Student: The target is an HPr-rel-A system PqqD family protein from Candidatus Accumulibacter, and the binder is an antibody Fv.

Target: MTRLLYRQLGDGAVVFDTANWHTHILTPAAAVIFEVFAEAGNGDAIAESRALELLREELDVDPGSPEMQQVLRSLQEMGMLAG

Starting design: VH: QVQLQQSGPRLVRPSQTLSLTCAISGDSVSSTSAAWSWIRQSPSRGLEWLGRTLYKDSWKNDYAVSVKSRITVNPDTSRNQFTLQLNSVTPEDTALYYCARQVRRKKYLLTEFDYWGQGTLVTVSS VL: QSALTQPASVSGSPGQSITISCTGTSSDDLYINSPSWYQQHPDKAPKVLLYEATKRASGVSSRFSGSKSGNTASLTISGLQAEDQADYHCSSIAGIFTWVFGGGTKLTVL

How does this design sit on the target?

Tutor: All structures and binding effects here are computed, not measured, and may be mistaken. H: and L: mark the binder's heavy and light chains, numbered sequentially, and residues without a prefix belong to the target.

CDR-H3 lies against an acidic, largely helical patch. The backbones of H:Lys107, H:Tyr108 and H:Leu109 all hydrogen-bond to target Glu58, while H:Lys106 pairs with Asp60. Around that core, H:Lys56 forms a salt bridge with Glu39, L:Tyr31 rests on Met68, and L:Ile96 leans against Glu35.

Student: The first design combines H:Leu109Arg, L:Asp28Leu and L:Ile32Phe. The original leucine lies against Val36 and Glu58, the aspartate grazes Thr27, Pro28 and Ala29, and the isoleucine has no lasting contact. How does this variant bind compared with the start?

Tutor: It is predicted to bind far more weakly, with no reliable placement on the target. A charge beside nonpolar Val36 may be costly, but the three edits cannot be separated.

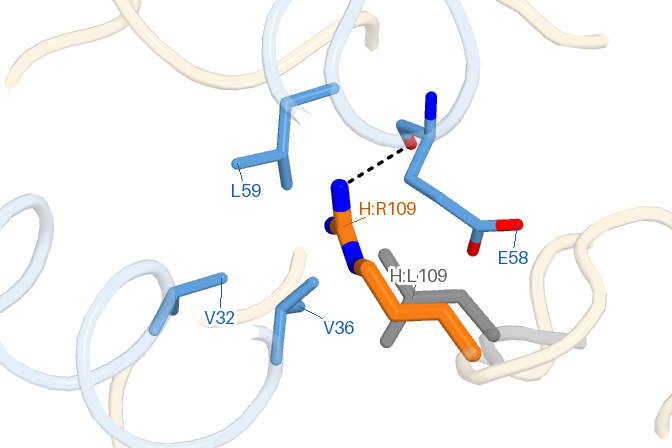
H:Leu109Arg near target Val36 and Glu58, with the old side chain gray, the new one orange and target residues blue. Throughout, dashed lines are the polar contacts of just the one model drawn; the text counts only contacts that most of the models share.

Student: H:Lys107 bonds to Glu58 through its backbone and sits near the similarly charged Arg50. What does H:Lys107Arg do to the strength of the complex?

Tutor: Nothing notable is predicted. Arginine keeps both the backbone bond and the positive charge near Arg50, which probably explains the tie.

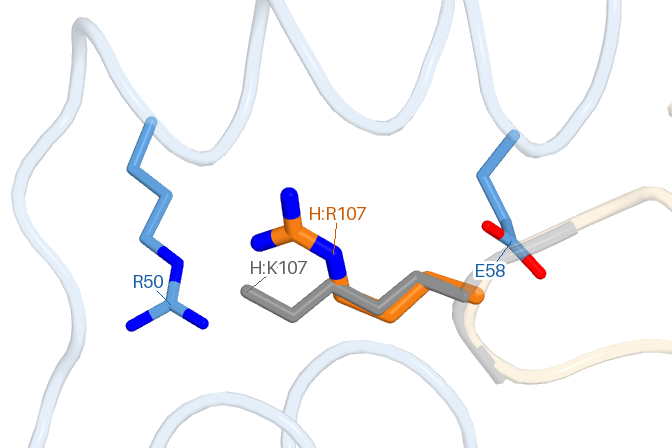
H:Lys107Arg beside target Arg50 and Glu58.

Student: L:Ser34, in CDR-L1, just brushes Asp60. Is L:Ser34Val an upgrade?

Tutor: No, it is modelled as a sideways move. Valine skims Glu58, and Asp60 trades its salt bridge with H:Lys106 for one with L:Lys68, so gain and loss may cancel.

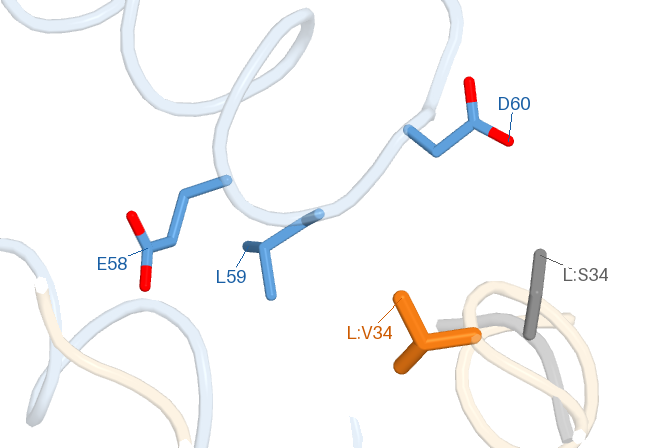
L:Ser34Val with target Glu58, Leu59 and Asp60.

Student: Would the binder bind better or worse after H:Leu109Asn alone, replacing the leucine against Val36 and Glu58?

Tutor: Far worse, by prediction, and no dependable pose emerges. Asparagine is similar in size but polar, so this design seems to need a nonpolar side chain beside Val36.

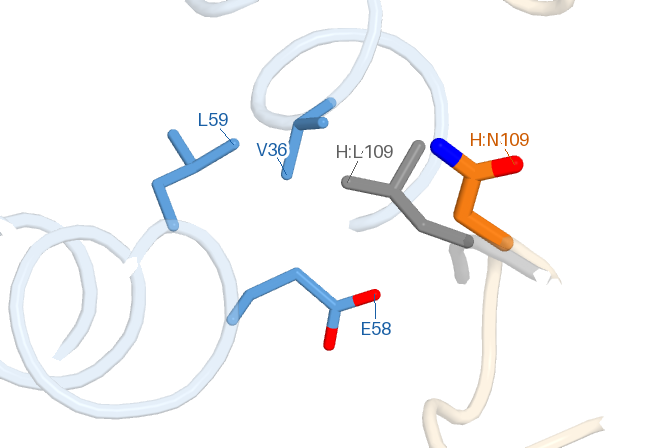
H:Leu109Asn laid onto the earlier pose, near target Val36, Glu58 and Leu59.

Student: Besides pairing with Asp60, H:Lys106 lies along Glu58 and hydrogen-bonds to the backbone of Glu57. Is H:Lys106Arg affinity-enhancing, affinity-reducing or affinity-neutral?

Tutor: Affinity-neutral, as computed. Arginine loses the salt bridge but bonds to the backbones of both Glu57 and Glu58, while H:Tyr108 gains contact with Val36 and H:Leu109 with Leu59. Either long, positive hydrogen-bond donor appears to suit this acidic spot.

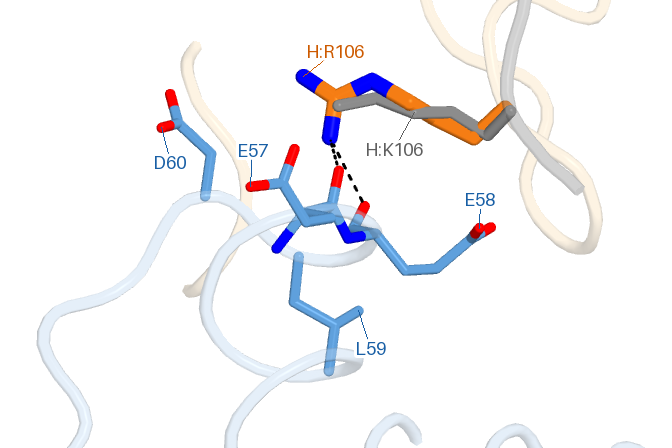
H:Lys106Arg with target Glu57, Glu58 and Asp60.

Student: H:Lys106Tyr replaces that same lysine beside Glu57, Glu58 and Asp60. How does it compare with the best design so far, still the start?

Tutor: Predicted binding is much weaker, and the binder finds no convincing position. A stiff, neutral ring probably cannot stand in for a flexible, charged chain.

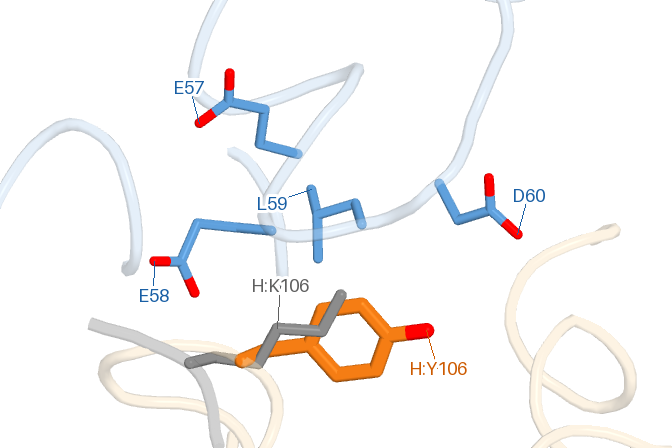
H:Lys106Tyr with target Glu57, Glu58 and Asp60.

Student: H:Tyr108 nestles against Glu39, Ala40, Leu54 and Glu58 and hydrogen-bonds to Arg50. What does H:Tyr108Glu do to the complex?

Tutor: It is expected to weaken it greatly, leaving no trustworthy pose. The likely reason is that glutamate gives up the ring's broad surface and brings negative charge near Glu39 and Glu58.

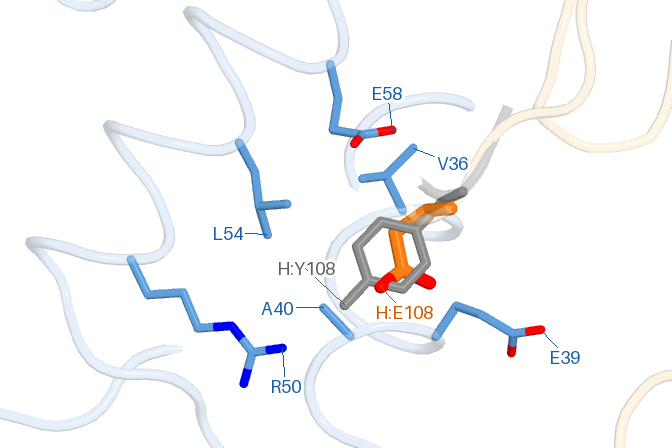
H:Tyr108Glu among target Glu39, Ala40, Arg50, Leu54 and Glu58.

Student: Consider H:Lys106Val, L:Asp28Leu and L:Ser34Tyr together. The lysine engages Glu57, Glu58 and Asp60, the aspartate grazes Thr27 through Ala29, and the serine brushes Asp60. Is this an upgrade?

Tutor: No, it is a large predicted downgrade, without a settled binding mode. Losing the lysine is a plausible cause, though this design alone cannot assign blame.

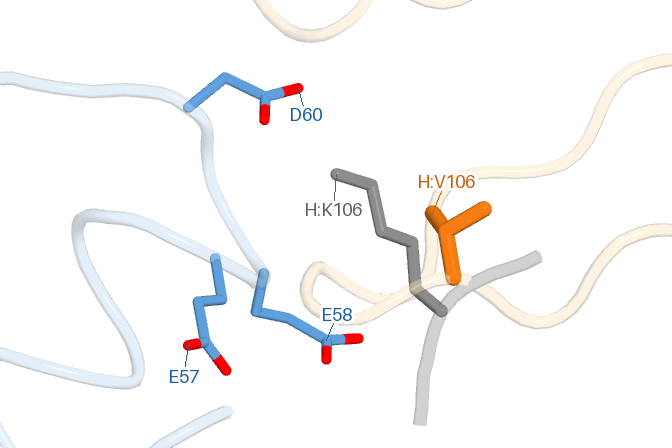
H:Lys106Val from the combined design, laid onto the earlier pose near target Glu57, Glu58 and Asp60.

Student: L:Ile32, in CDR-L1, has no regular partner on the target. Is binding better or worse after L:Ile32Ser?

Tutor: Neither, it is expected to be similar. Serine only skims Leu59 and Val61, so apparently little is lost or gained.

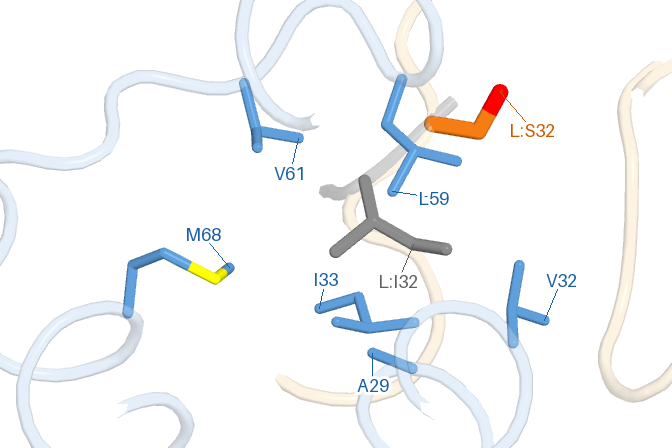
L:Ile32Ser near target Val32, Ile33, Leu59 and Val61.

Student: How would you categorise H:Lys106Val by itself, at the position facing Glu57, Glu58 and Asp60?

Tutor: Strongly affinity-reducing in the prediction, again with no reliable pose. This edit alone could therefore account for the earlier combination's result. Valine presumably lacks the reach, charge and hydrogen-bond donors that lysine and arginine share.

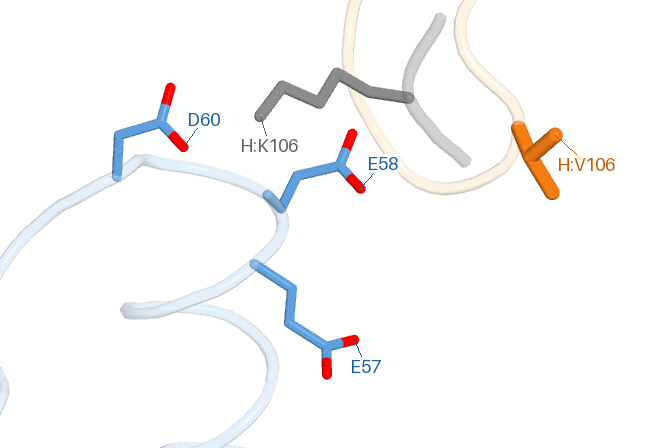
H:Lys106Val laid onto the earlier pose, near target Glu57, Glu58 and Asp60.

Student: In CDR-L3, L:Ile96 leans on Glu35. How does the L:Ile96Pro variant bind compared with the start?

Tutor: It is predicted to bind more tightly and becomes the best design so far. Proline sits against Ala31 and Val32 as well as Glu35. Elsewhere, H:Val65 meets Gly10, L:Tyr31 meets Glu67, and L:Lys68 bonds to the backbone of Asp60. The compact ring may fit this helix face while steadying the loop.

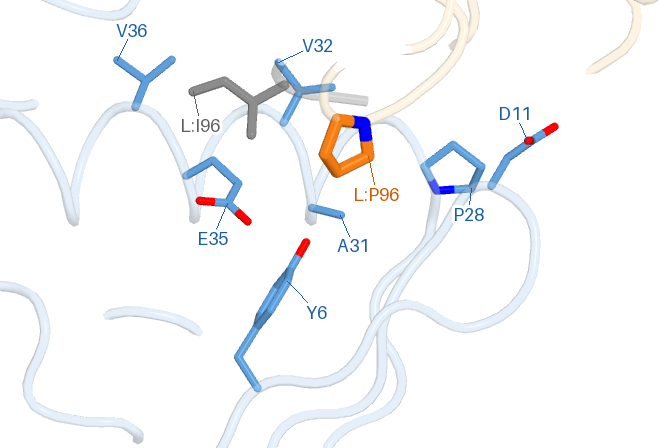
L:Ile96Pro with target Ala31, Val32 and Glu35.

Student: With that proline carried forward, its neighbour L:Phe97 only just reaches Glu35. What does L:Phe97His do to the complex?

Tutor: It strengthens the modelled complex, and this edit is kept too. Histidine contacts and hydrogen-bonds to both Gln8 and Glu35, although H:Lys68 loses its own bond to Gln8. L:Leu30 also settles on Ala29, and L:Asn33 on Val61. A ring with polar nitrogens probably suits these polar partners better than phenylalanine does.

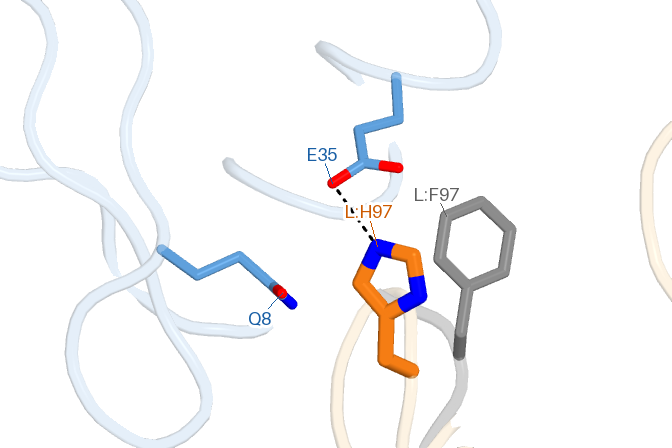
L:Phe97His with target Gln8 and Glu35.

Student: L:Pro35, in CDR-L1, makes no sustained contact. Is L:Pro35Val an upgrade over the best design so far?

Tutor: No, the prediction is a sideways move, so it is not kept. Valine also stays off the target. L:Asp28 gains a hydrogen bond to Thr27 and L:Ile32 meets Ala29 and Ile33, but H:Leu109 stops resting on Val36 and Glu58. These indirect changes may offset each other.

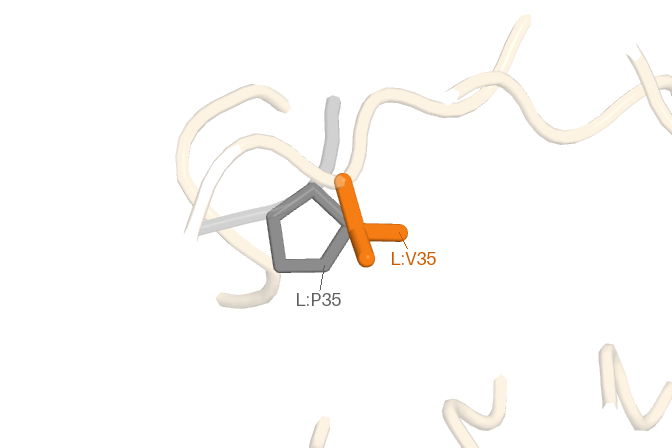
L:Pro35Val, with no target residue close enough to be drawn.

Student: H:Lys56, in CDR-H2, has the salt bridge to Glu39. Would binding be better or worse after H:Lys56Tyr?

Tutor: Neither, it is computed to be similar, and lysine stays. Tyrosine lies against Glu39 and hydrogen-bonds to it, which seems to make up for the lost charge pair.

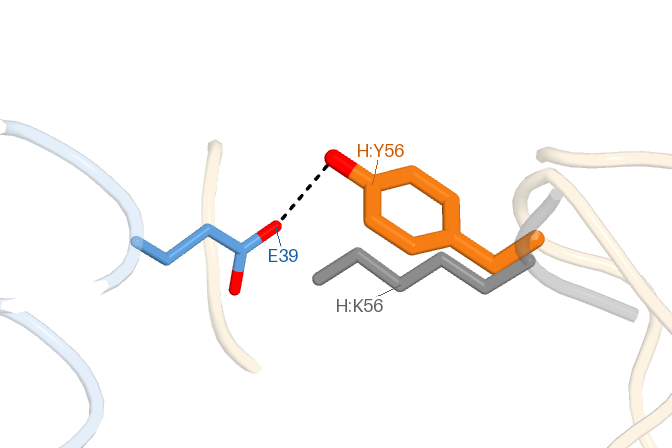
H:Lys56Tyr beside target Glu39.

Student: L:Asn33, in CDR-L1, rests against Asp60 and Val61. Which category does L:Asn33Asp fall into?

Tutor: Affinity-neutral by prediction, so asparagine remains. Aspartate makes a backbone-to-backbone hydrogen bond with Leu59, H:Lys106 bonds to the backbone of Glu58, and L:Ile32 touches Ala29 and Val32. Those gains may balance the lost packing and the extra negative charge near an acidic patch.

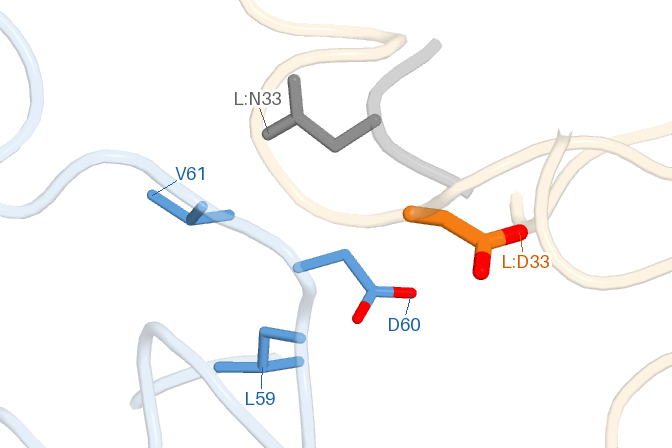
L:Asn33Asp with target Leu59, Asp60 and Val61.

Student: Take L:Ser34Lys, L:Glu52Leu and L:Pro96Asn together. The serine now hydrogen-bonds to Asp60, the CDR-L2 glutamate sits near that same acid, and the proline covers Ala31, Val32 and Glu35. How does this variant compare with the best design so far?

Tutor: It is predicted to bind far more weakly, in a shifted pose. L:Lys34 forms a salt bridge with Asp60 while H:Lys106 loses its own, and L:Leu52 has no stable contact. L:Asn96 touches Gln8 and bonds through its backbone to Tyr6 and Glu35. Losing proline's fit on the helix may outweigh the new polar contacts, but no edit is isolated.

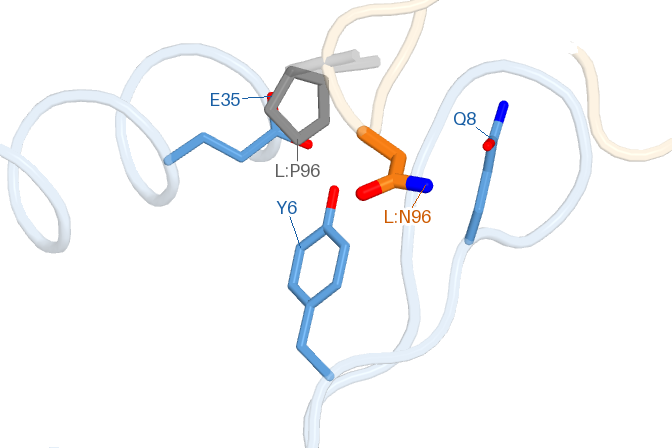
L:Pro96Asn near target Tyr6, Gln8 and Glu35, with the old binder laid onto the new pose.

Student: H:Tyr108 now lies across Val36, Glu39, Ala40, Leu54 and Glu58. What does H:Tyr108Arg do to the complex?

Tutor: It weakens it, according to the prediction. Arginine gains a salt bridge with Glu39 but loses Leu54 and puts positive charge near Arg50. H:Leu109 also loses its hold on Val36 and Glu58. Since glutamate fares poorly too, this site of mixed charges and nonpolar residues seems to prefer a neutral ring.

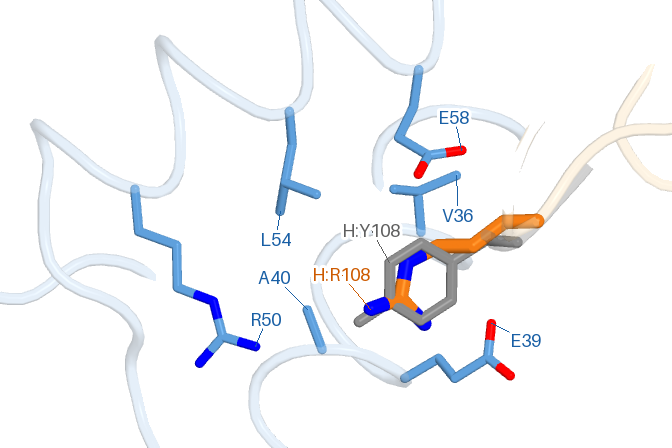
H:Tyr108Arg among target Val36, Glu39, Arg50, Leu54 and Glu58.

Student: Within CDR-L1, consider L:Ser27Arg, L:Tyr31Leu and L:Pro35Val. The serine grazes Glu67, and in the best design so far neither the tyrosine nor the proline has a steady partner. Is this an upgrade?

Tutor: Yes, it is a predicted upgrade, and all three edits are kept. L:Leu31 lies against Ala29 and Val61, while L:Arg27 only grazes Glu67 and L:Val35 stays off the target. L:Ile32 gains Val32 and Ile33, and L:Asp28 bonds to Thr27. H:Lys107 is no longer close to Arg50, though H:Leu109 loses its packing on Val36 and Glu58. Better nonpolar contact along CDR-L1 is a reasonable explanation. L:Pro35Val alone changes little, but how the three share the credit is unresolved.

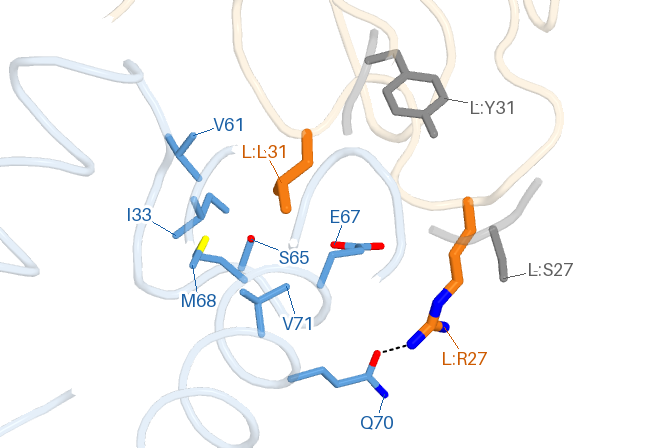
L:Tyr31Leu and L:Ser27Arg near target Val61, Glu67 and Met68, with the old binder laid onto the new pose.

Student: Which design is best overall?

Tutor: That one, carrying L:Ser27Arg, L:Tyr31Leu, L:Pro35Val, L:Ile96Pro and L:Phe97His with an unchanged heavy chain. It is predicted to bind far better than the start, and its interface is modelled with confidence.

Final design: VH: QVQLQQSGPRLVRPSQTLSLTCAISGDSVSSTSAAWSWIRQSPSRGLEWLGRTLYKDSWKNDYAVSVKSRITVNPDTSRNQFTLQLNSVTPEDTALYYCARQVRRKKYLLTEFDYWGQGTLVTVSS VL: QSALTQPASVSGSPGQSITISCTGTSRDDLLINSVSWYQQHPDKAPKVLLYEATKRASGVSSRFSGSKSGNTASLTISGLQAEDQADYHCSSIAGPHTWVFGGGTKLTVL

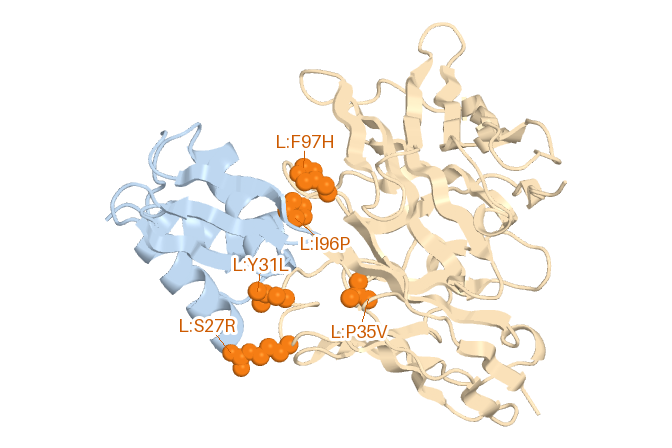
The whole final complex, with the target pale blue, the binder pale orange and side chains that differ from the start as orange spheres.

Student: What does this target want from a binder?

Tutor: The predictions favor a CDR-H3 whose backbone hydrogen-bonds to Glu58, with a long positive side chain, lysine or arginine, at H:106 and tyrosine at H:108 across Val36, Ala40 and Leu54. On the light chain, they favor proline at L:96 against Ala31 and Val32, and histidine at L:97 by Gln8 and Glu35. The best design also sets nonpolar L:Leu31 and L:Ile32 on the patch formed by Ala29, Val32, Ile33, Leu59 and Val61. There is some latitude at H:56, which accepts tyrosine, and at H:107, which accepts arginine.

They argue against valine or tyrosine at H:106 and against glutamate or arginine at H:108. Leucine is the safer choice at H:109, where asparagine is very costly in the starting design, even though the leucine's packing is absent from the final one. A new salt bridge is not enough by itself: the designs that gain one while giving up a close fit on the target's helices are predicted to bind more weakly.